Engineer: The target is an endolysin, possibly just one domain of it: MLVARPDPIGIVTACNGDTKDVYAGQRFTRDECRARLEQRLIEHAEPVLTCTPGLRGRTYQLAAAVSFAYNIGPRAYCGSTTARRFNAGDWRGACRAINESDNGRPQWVTAGGRVLPGLVKRRATERAICERGL

The starting binder is a nanobody, numbered sequentially along its chain: QVQLQESGGGSVQAGGSLRLSCVASGSILSIQIMDWYRQAPGKQRELVAGIGTNGASYYGDFVKGRFTISRDNAKNTVYLQMDSLKPEDTAVYYCAADLGREGSGDPDYWGHGTQVTVSS

Here is the predicted structure of the unmutated complex.
């Protein structure tokens, strides 16, 4: 049950360099971001690692996947193109599928037929962190 | 079952304008997202624009403000206003529709396409 733990998007956003005034205005160095993401991953990683075990040891990809799965739900994550590509070792393709279909269409950005700008931004942030170190 | 019919294509000089229309019929109450794509000979199909039921829209990077998507839900019609046309915009333009299922992914239904040709 994900509702009992804080949404990891705040740390993901800060580590992407995509924020100001997040977590008391603190900016993170690369090493600080790695440590903070590792701490947060312990709290949310089990559902993600169950279906995408290859993410163990891939701090940025795991952090992105955890944030993504928290938002769309672990079941939807495990059935996603992102999860399938992680399991196939297609790291860049998995990250791209967080927000982009094979035809370049934004995905995971709607609710009830409405395109939600907040989800557009969230997916882009998650993709950016996913692509770090690749 | 959804059927999509494009119209408004044709030939125009560079710098000109065209307005494409796409009318949806059939099981239209289930349609949530409508898109325009294009495909030039020898190239992959690429997203031009899309629009949700709330009127929020997105565009392919190449559009750079030259095209505007809009939607008339009462007429089950989506439009693409194309201004400042360039020869590289020459392509078949396809209307597409999506039922808005989880994740959305690629569109579920496609029209037959309408040719746009832009002369130098």
């Amino acid at each position: 049950m994900l509702v009992a733990r804080p949404d990891p998007i705040g740390i993901v956003t800060a580590c992407n360099g995509d924020t100001k005034d997040v977590y008391a205005g603190q900016r993170f160095t690369r090493d600080e971001c790695r440590a903070r993401l590792e701490q947060r991953l312990i709290e949310h990683a089990e559902p993600v690692l169950t279906c995408t075990p290859g993410l163990r040891g891939r701090t940025y990809q795991l952090a992105a996947a955890v944030s993504f799965a928290y938002n769309i739900g672990p079941r939807a994550y495990c059935g996603s193109t992102t999860a399938r590509r992680f399991n196939a070792g297609d790291w860049r393709g998995a990250c791209r599928a967080i927000n982009e279909s094979d035809n370049g269409r934004p995905q995971w950005v709607t609710a009830g037929g409405r395109v939600l700008p907040g989800l557009v931004k969230r997916r882009a942030t998650e993709r950016a962190i996913c692509e770090r170190g690749l | 079952q959804v059927q999509l019919q494009e119209s408004g294509g044709g030939s125009v000089q560079a710098g000109g304008s065209l307005r494409l229309s796409c009318v949806a019929s059939g099981s239209i109450l289930s349609i949530q997202i409508m898109d325009w794509y294009r495909q030039a000979p020898g190239k992959q199909r690429e997203l031009v624009a899309g629009i949700g039921t709330n009127g929020a829209s997105y565009y392919g990077d190449f559009v750079k403000g030259r095209f505007t998507i809009s939607r008339d839900n009462a007429k089950n019609t989506v439009y693409l206003q194309m201004d400042s046309l360039k020869p590289e915009d020459t392509a078949v333009y396809y209307c597409a529709a999506d039922l808005g299922r989880e994740g959305s992914g690629d569109p579920d239904y496609w029209g037959h396409g309408t040719q746009v040709t832009v002369s130098s």

Analyst: All the structures and binding effects here are computed predictions rather than measurements.

Engineer: What is the impact of N54F on binding strength?

Analyst: Predicted binding strength decreases sharply. The binder's Asn54, in CDR2, rests against target Arg114 and hydrogen-bonds to the backbone of target Val115. With phenylalanine, no reliable bound structure emerges. The ring cannot make that hydrogen bond, which is a likely part of the cost.

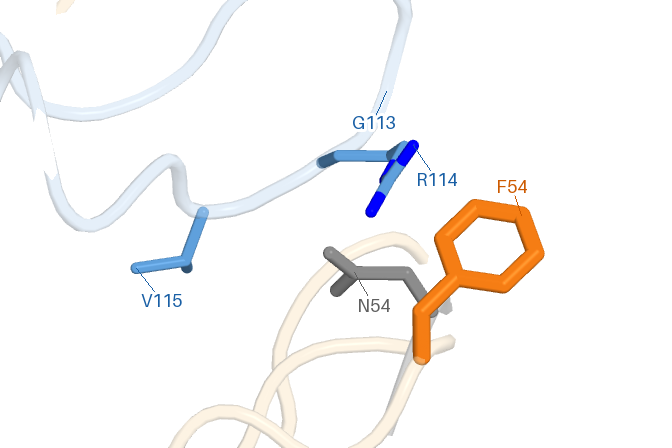
N54F near target Gly113, Arg114 and Val115, with the old side chain gray, the new one orange and the target's residues blue. In every panel, a dashed line is a polar contact in that particular model; the discussion ignores those that don't recur across predictions.

Engineer: D106S: keep or toss, binding-wise?

Analyst: Toss; predicted binding is much worse. The binder's Asp106, in CDR3, hydrogen-bonds to target Ser101 and Asn103 and leans on the latter. The mutant has no dependable placement on the target. Serine would ease a close approach to the like charge of target Asp102, but is probably too short to maintain both bonds.

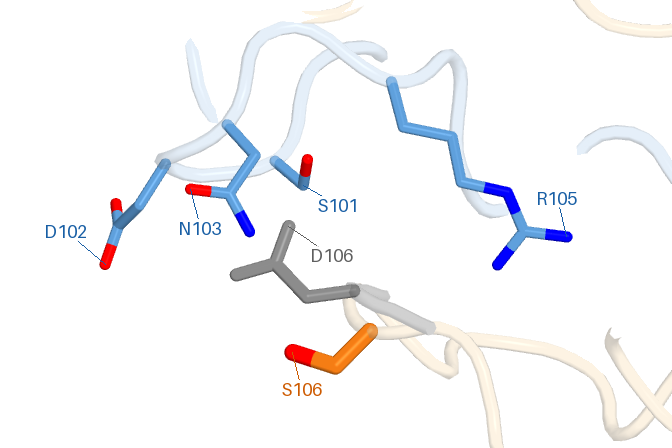
D106S with target Ser101, Asp102, Asn103 and Arg105.

Engineer: Does the N54D mutant enhance binding?

Analyst: No, it greatly reduces predicted binding, and the complex becomes uncertain. Aspartate has nearly the shape of the binder's Asn54 and might seem suited to target Arg114. However, it lacks the amide's hydrogen-bond donor, which may be what the backbone of target Val115 needs.

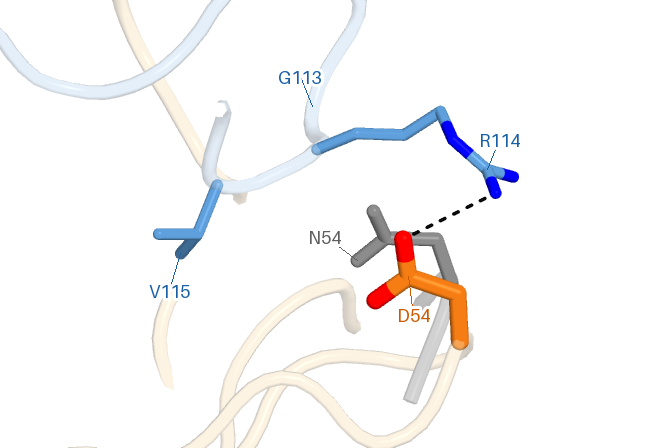
N54D beside target Gly113, Arg114 and Val115.

Engineer: How does G105R affect binding strength?

Analyst: Predicted strength falls steeply. The binder's Gly105, in CDR3, hydrogen-bonds through its backbone to the target's Arg105. The mutant finds no convincing binding position. A long side chain plausibly crowds this close approach, and it would also bring a positive charge near another.

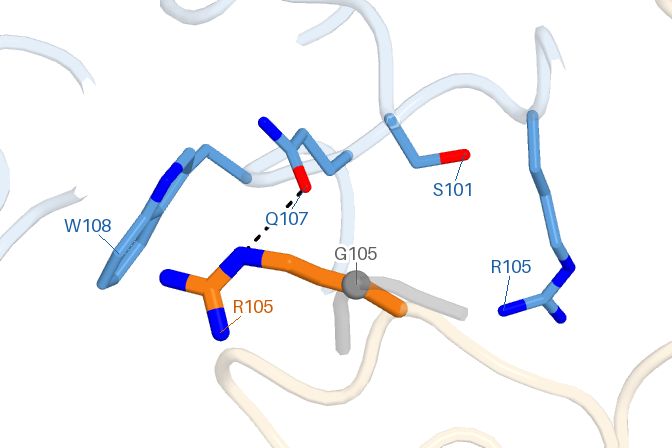
The binder's G105R edit with target Ser101, Arg105, Gln107 and Trp108.

Engineer: Keep or toss T53E?

Analyst: Toss; computed binding worsens greatly. The binder's Thr53, in CDR2, hydrogen-bonds to the backbone of target Gly113 through both its own backbone and its side chain. With glutamate, the binder cannot be placed with confidence. A longer, charged side chain seems a poor substitute for a small hydroxyl held so near the target's main chain.

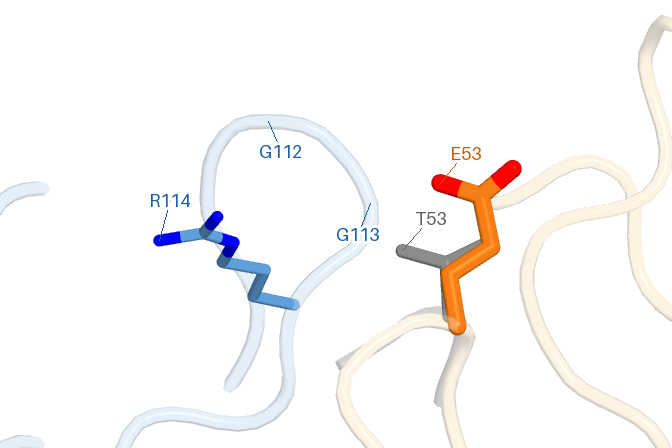
T53E next to target Gly112, Gly113 and Arg114.

Engineer: Does A56V enhance binding?

Analyst: Yes, it enhances predicted binding, so this mutant becomes the parent sequence. In CDR2, the binder's Ala56 sits against target Val115, and Val56 keeps that contact. The larger nonpolar side chain probably covers its hydrophobic partner more fully. The gain comes despite losing a backbone hydrogen bond between binder Gly103 and target Trp108.

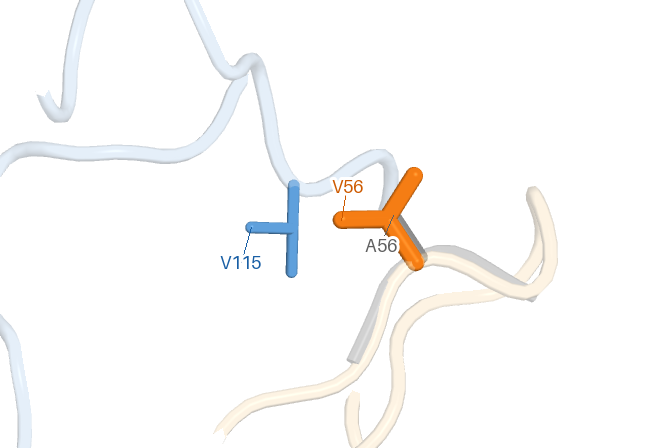
A56V beside target Val115.

Engineer: What does D98E do to binding strength?

Analyst: Predicted strength decreases, so Asp98 stays. This binder residue in CDR3 forms a salt bridge with target Arg105. Glutamate keeps the bridge and adds packing against the arginine, while binder Glu102 gains a hydrogen bond to target Thr110. But binder Ile33 loses contact with that threonine, and binder Asp35 no longer packs against the arginine. The extra length may disturb the neighbours' fit.

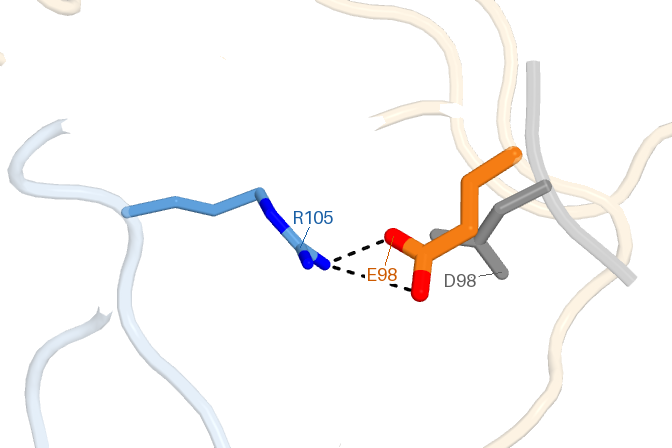
D98E with target Arg105.

Engineer: And G105L, keep or toss?

Analyst: Toss; predicted binding is far weaker. The parent sequence has a backbone hydrogen bond from Gly105 to target Arg105, while the mutant has no trustworthy bound arrangement. Leucine is uncharged, so charge alone is unlikely to explain the trouble at this position. The loop probably needs glycine's small size or backbone flexibility.

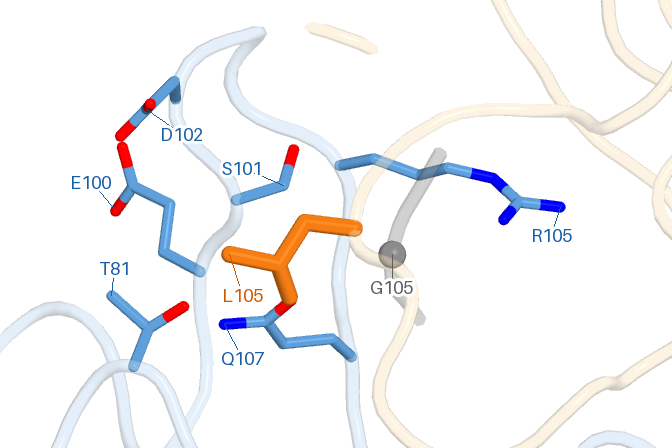
G105L, overlaid on the parent's pose, with target Thr81, Glu100, Ser101, Asp102, Arg105 and Gln107.

Engineer: Does the D35N mutant bind more strongly?

Analyst: No, predicted binding is reduced, and the edit is dropped. The binder's Asp35, in CDR1, lies against target Arg105 and forms a salt bridge with it. Asn35 only grazes the arginine. Since the two side chains are so similar in shape, the negative charge is probably what matters.

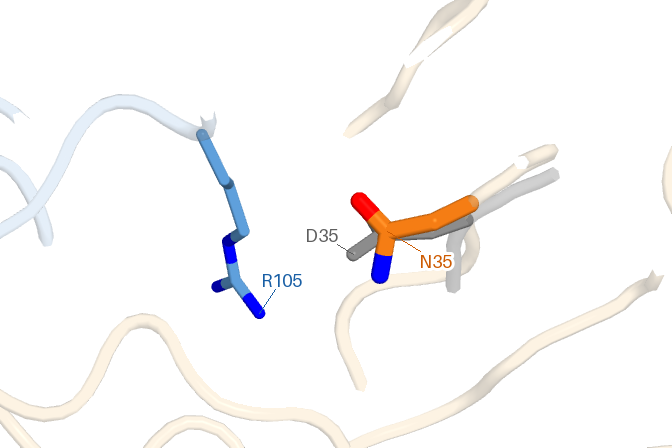
D35N with target Arg105.

Engineer: What is the impact of E102W?

Analyst: Computed binding strength drops heavily. The binder's Glu102, in CDR3, lies against target Trp108. A second tryptophan could in principle stack there, yet the mutant yields no reliable complex. Its rigid bulk may not fit, though the original contact alone doesn't explain so large a loss.

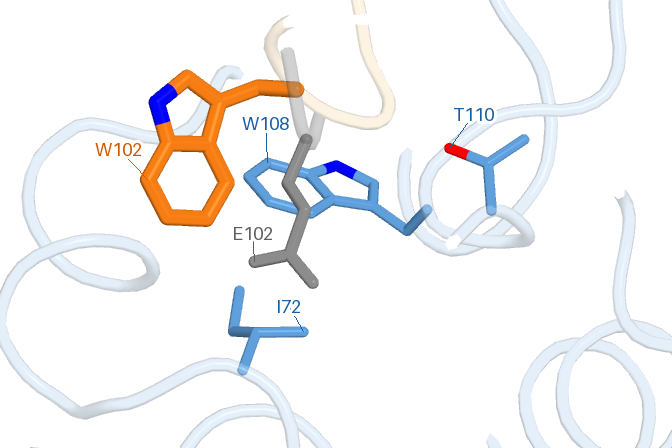
E102W near target Ile72, Trp108 and Thr110.

Engineer: Y58Q: keep or toss?

Analyst: Toss; predicted binding worsens a great deal. In the parent sequence, Tyr58 of CDR2 rests on target Pro106 and Val115 and hydrogen-bonds to target Arg105. With glutamine, the binding position is unresolved. Glutamine can still form hydrogen bonds, so the likelier loss is the broad ring covering those nonpolar residues.

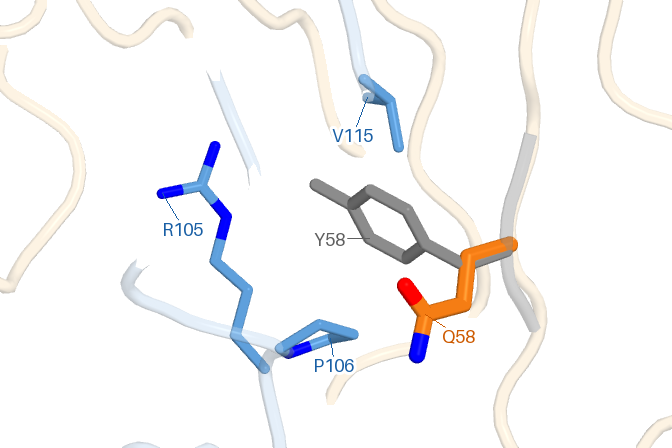
Y58Q, overlaid on the parent's pose, with target Arg105, Pro106 and Val115.

Engineer: Does N54Y improve binding?

Analyst: No, it reduces predicted binding severely, leaving no credible pose. The binder's Asn54 still touches target Arg114 and bonds to the backbone of target Val115 in the parent sequence. Tyrosine does have a hydrogen-bond donor, but at the far end of a ring, presumably in the wrong place to replace the amide.

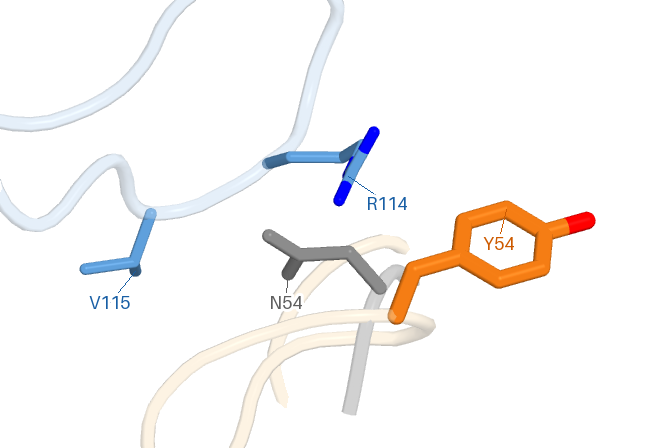
N54Y beside target Arg114 and Val115.

Engineer: How does N54F affect binding strength now that the parent sequence carries Val56?

Analyst: Predicted strength again decreases sharply, with no dependable complex. Phenylalanine still gives up the hydrogen bond from binder Asn54 to the backbone of target Val115, and the nearby valine does not compensate. Together, the substitutions here suggest a need for both compact size and an amide.

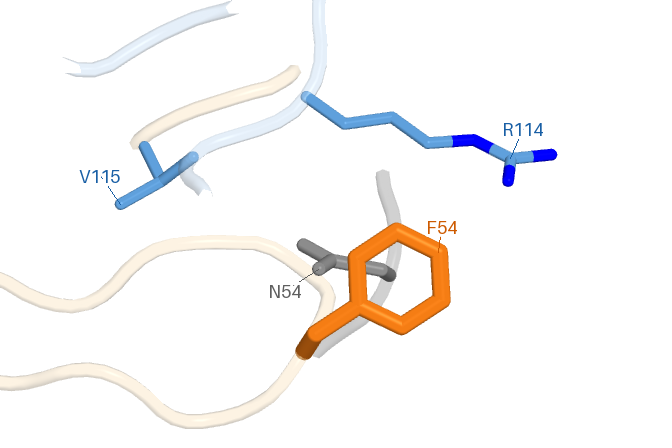
N54F in the Val56 background, with target Arg114 and Val115.

Engineer: Keep or toss G105R in this background?

Analyst: Toss; modelled binding is much worse here too. Binder Gly105 offers a backbone hydrogen bond to target Arg105, whereas the mutant cannot be positioned reliably. That fits the idea that this part of CDR3 has little room for a large side chain.

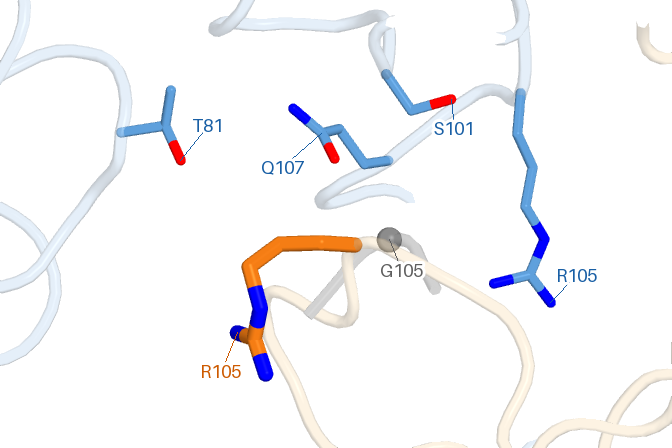
The binder's G105R edit in the Val56 background, with target Thr81, Ser101, Arg105 and Gln107.

Engineer: Does the Y58P mutant enhance binding?

Analyst: No, predicted binding is greatly reduced, and the bound structure is uncertain. Proline is nonpolar, but it is unlikely to span target Pro106 and Val115 as the binder's Tyr58 does, and it has no hydroxyl for target Arg105. It may also distort the binder's backbone.

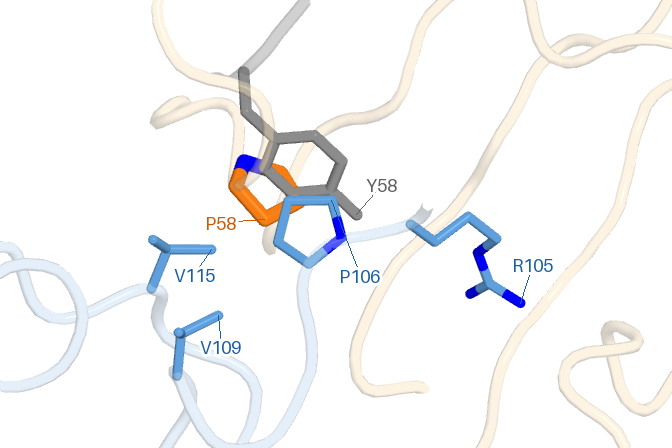
Y58P with target Arg105, Pro106, Val109 and Val115.

Engineer: What is the impact of S104G on binding strength?

Analyst: Predicted strength increases, and the edit joins A56V in the parent sequence. The binder's Ser104, in CDR3, only brushes target Gln107, as does the glycine, so the benefit is probably indirect. Binder Gly103 regains its backbone hydrogen bond with target Trp108, and binder Asp106 gains one to the backbone of target Asn103. A more flexible loop may settle into these bonds more easily.

There are costs: binder Asp106 comes close to the like-charged target Asp102, binder Leu47 leaves target Gly104, and binder Tyr58 loses its hydrogen bond to target Arg105.

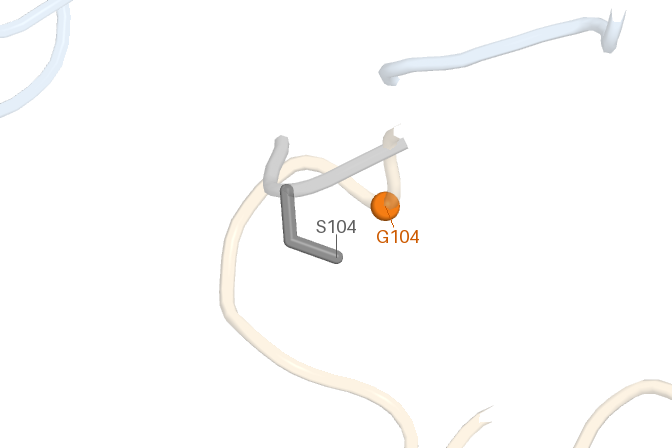
S104G, with no target residue close enough to be drawn.

Engineer: I33P: keep or toss, binding-wise?

Analyst: Keep; predicted binding improves, making this the parent sequence. The binder's Ile33, in CDR1, contacts target Arg105, Thr110 and Gly113, while Pro33 touches only the glycine. Binder Gln32 also loses its hydrogen bond and packing with that glycine, and binder Asp98 stops packing on the arginine, though its salt bridge remains.

The gains are in the binder's framework: Tyr37 now rests against target Arg105, and Gln44 hydrogen-bonds to target Asn103 and the backbone of target Asp102. The compact, rigid proline may let the nanobody sit slightly differently and bring these residues into play.

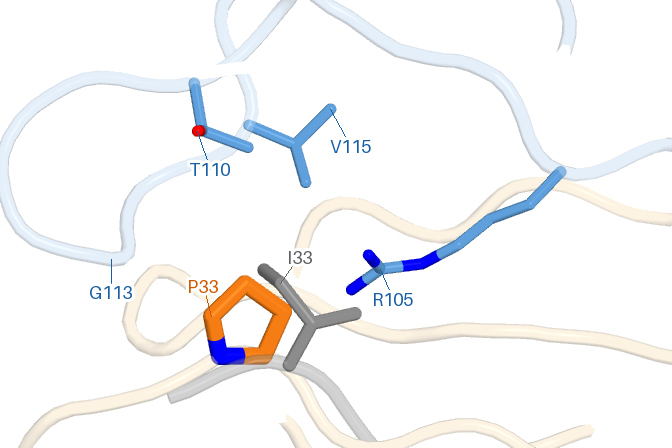
I33P with target Arg105, Thr110, Gly113 and Val115.

Engineer: Which design is best overall?

Analyst: The one combining I33P, A56V and S104G, which has a confidently modelled interface and is predicted to bind far better than the start. Its sequence is: QVQLQESGGGSVQAGGSLRLSCVASGSILSIQPMDWYRQAPGKQRELVAGIGTNGVSYYGDFVKGRFTISRDNAKNTVYLQMDSLKPEDTAVYYCAADLGREGGGDPDYWGHGTQVTVSS

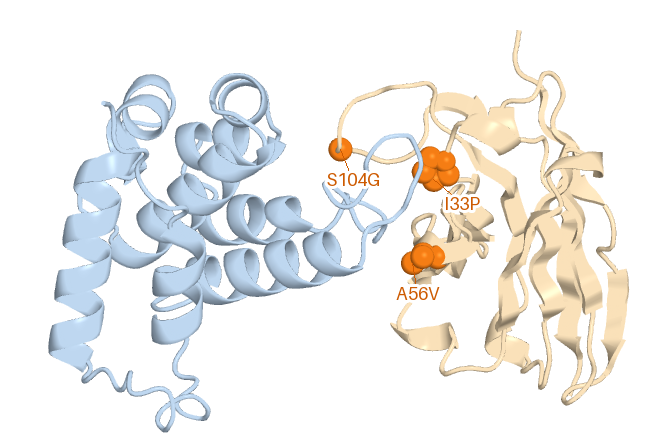
The whole final complex, with the target pale blue, the binder pale orange and the side chains that differ from the start as orange spheres.

Engineer: What does this target want from a binder?

Analyst: The predictions favor a close fit to the mostly loop stretch from target Ser101 to Val115. Target Arg105 is central, and is best met by short acidic side chains at binder positions 35 and 98, with binder Tyr37 and Pro107 packed against it. Around target Asn103, they favor hydrogen bonds from binder Asp106 and the framework's Gln44 and Leu47.

From target Gly113 to Val115, the backbone suits the binder's small polar Thr53 and Asn54, with its compact Pro33 alongside. The nonpolar patch of target Pro106 and Val115 suits the ring of binder Tyr58, with binder Val56 adding cover on the valine. In CDR3, the predictions favor glycines at 104 and 105, where a flexible backbone appears to help the loop make its hydrogen bonds.

The binder edits to avoid are bulky side chains at 54, 102 or 105, acids at 53 or 54, and removal of the ring at 58. Neutralizing Asp35, lengthening Asp98 and trimming Asp106 to serine are also predicted to weaken binding.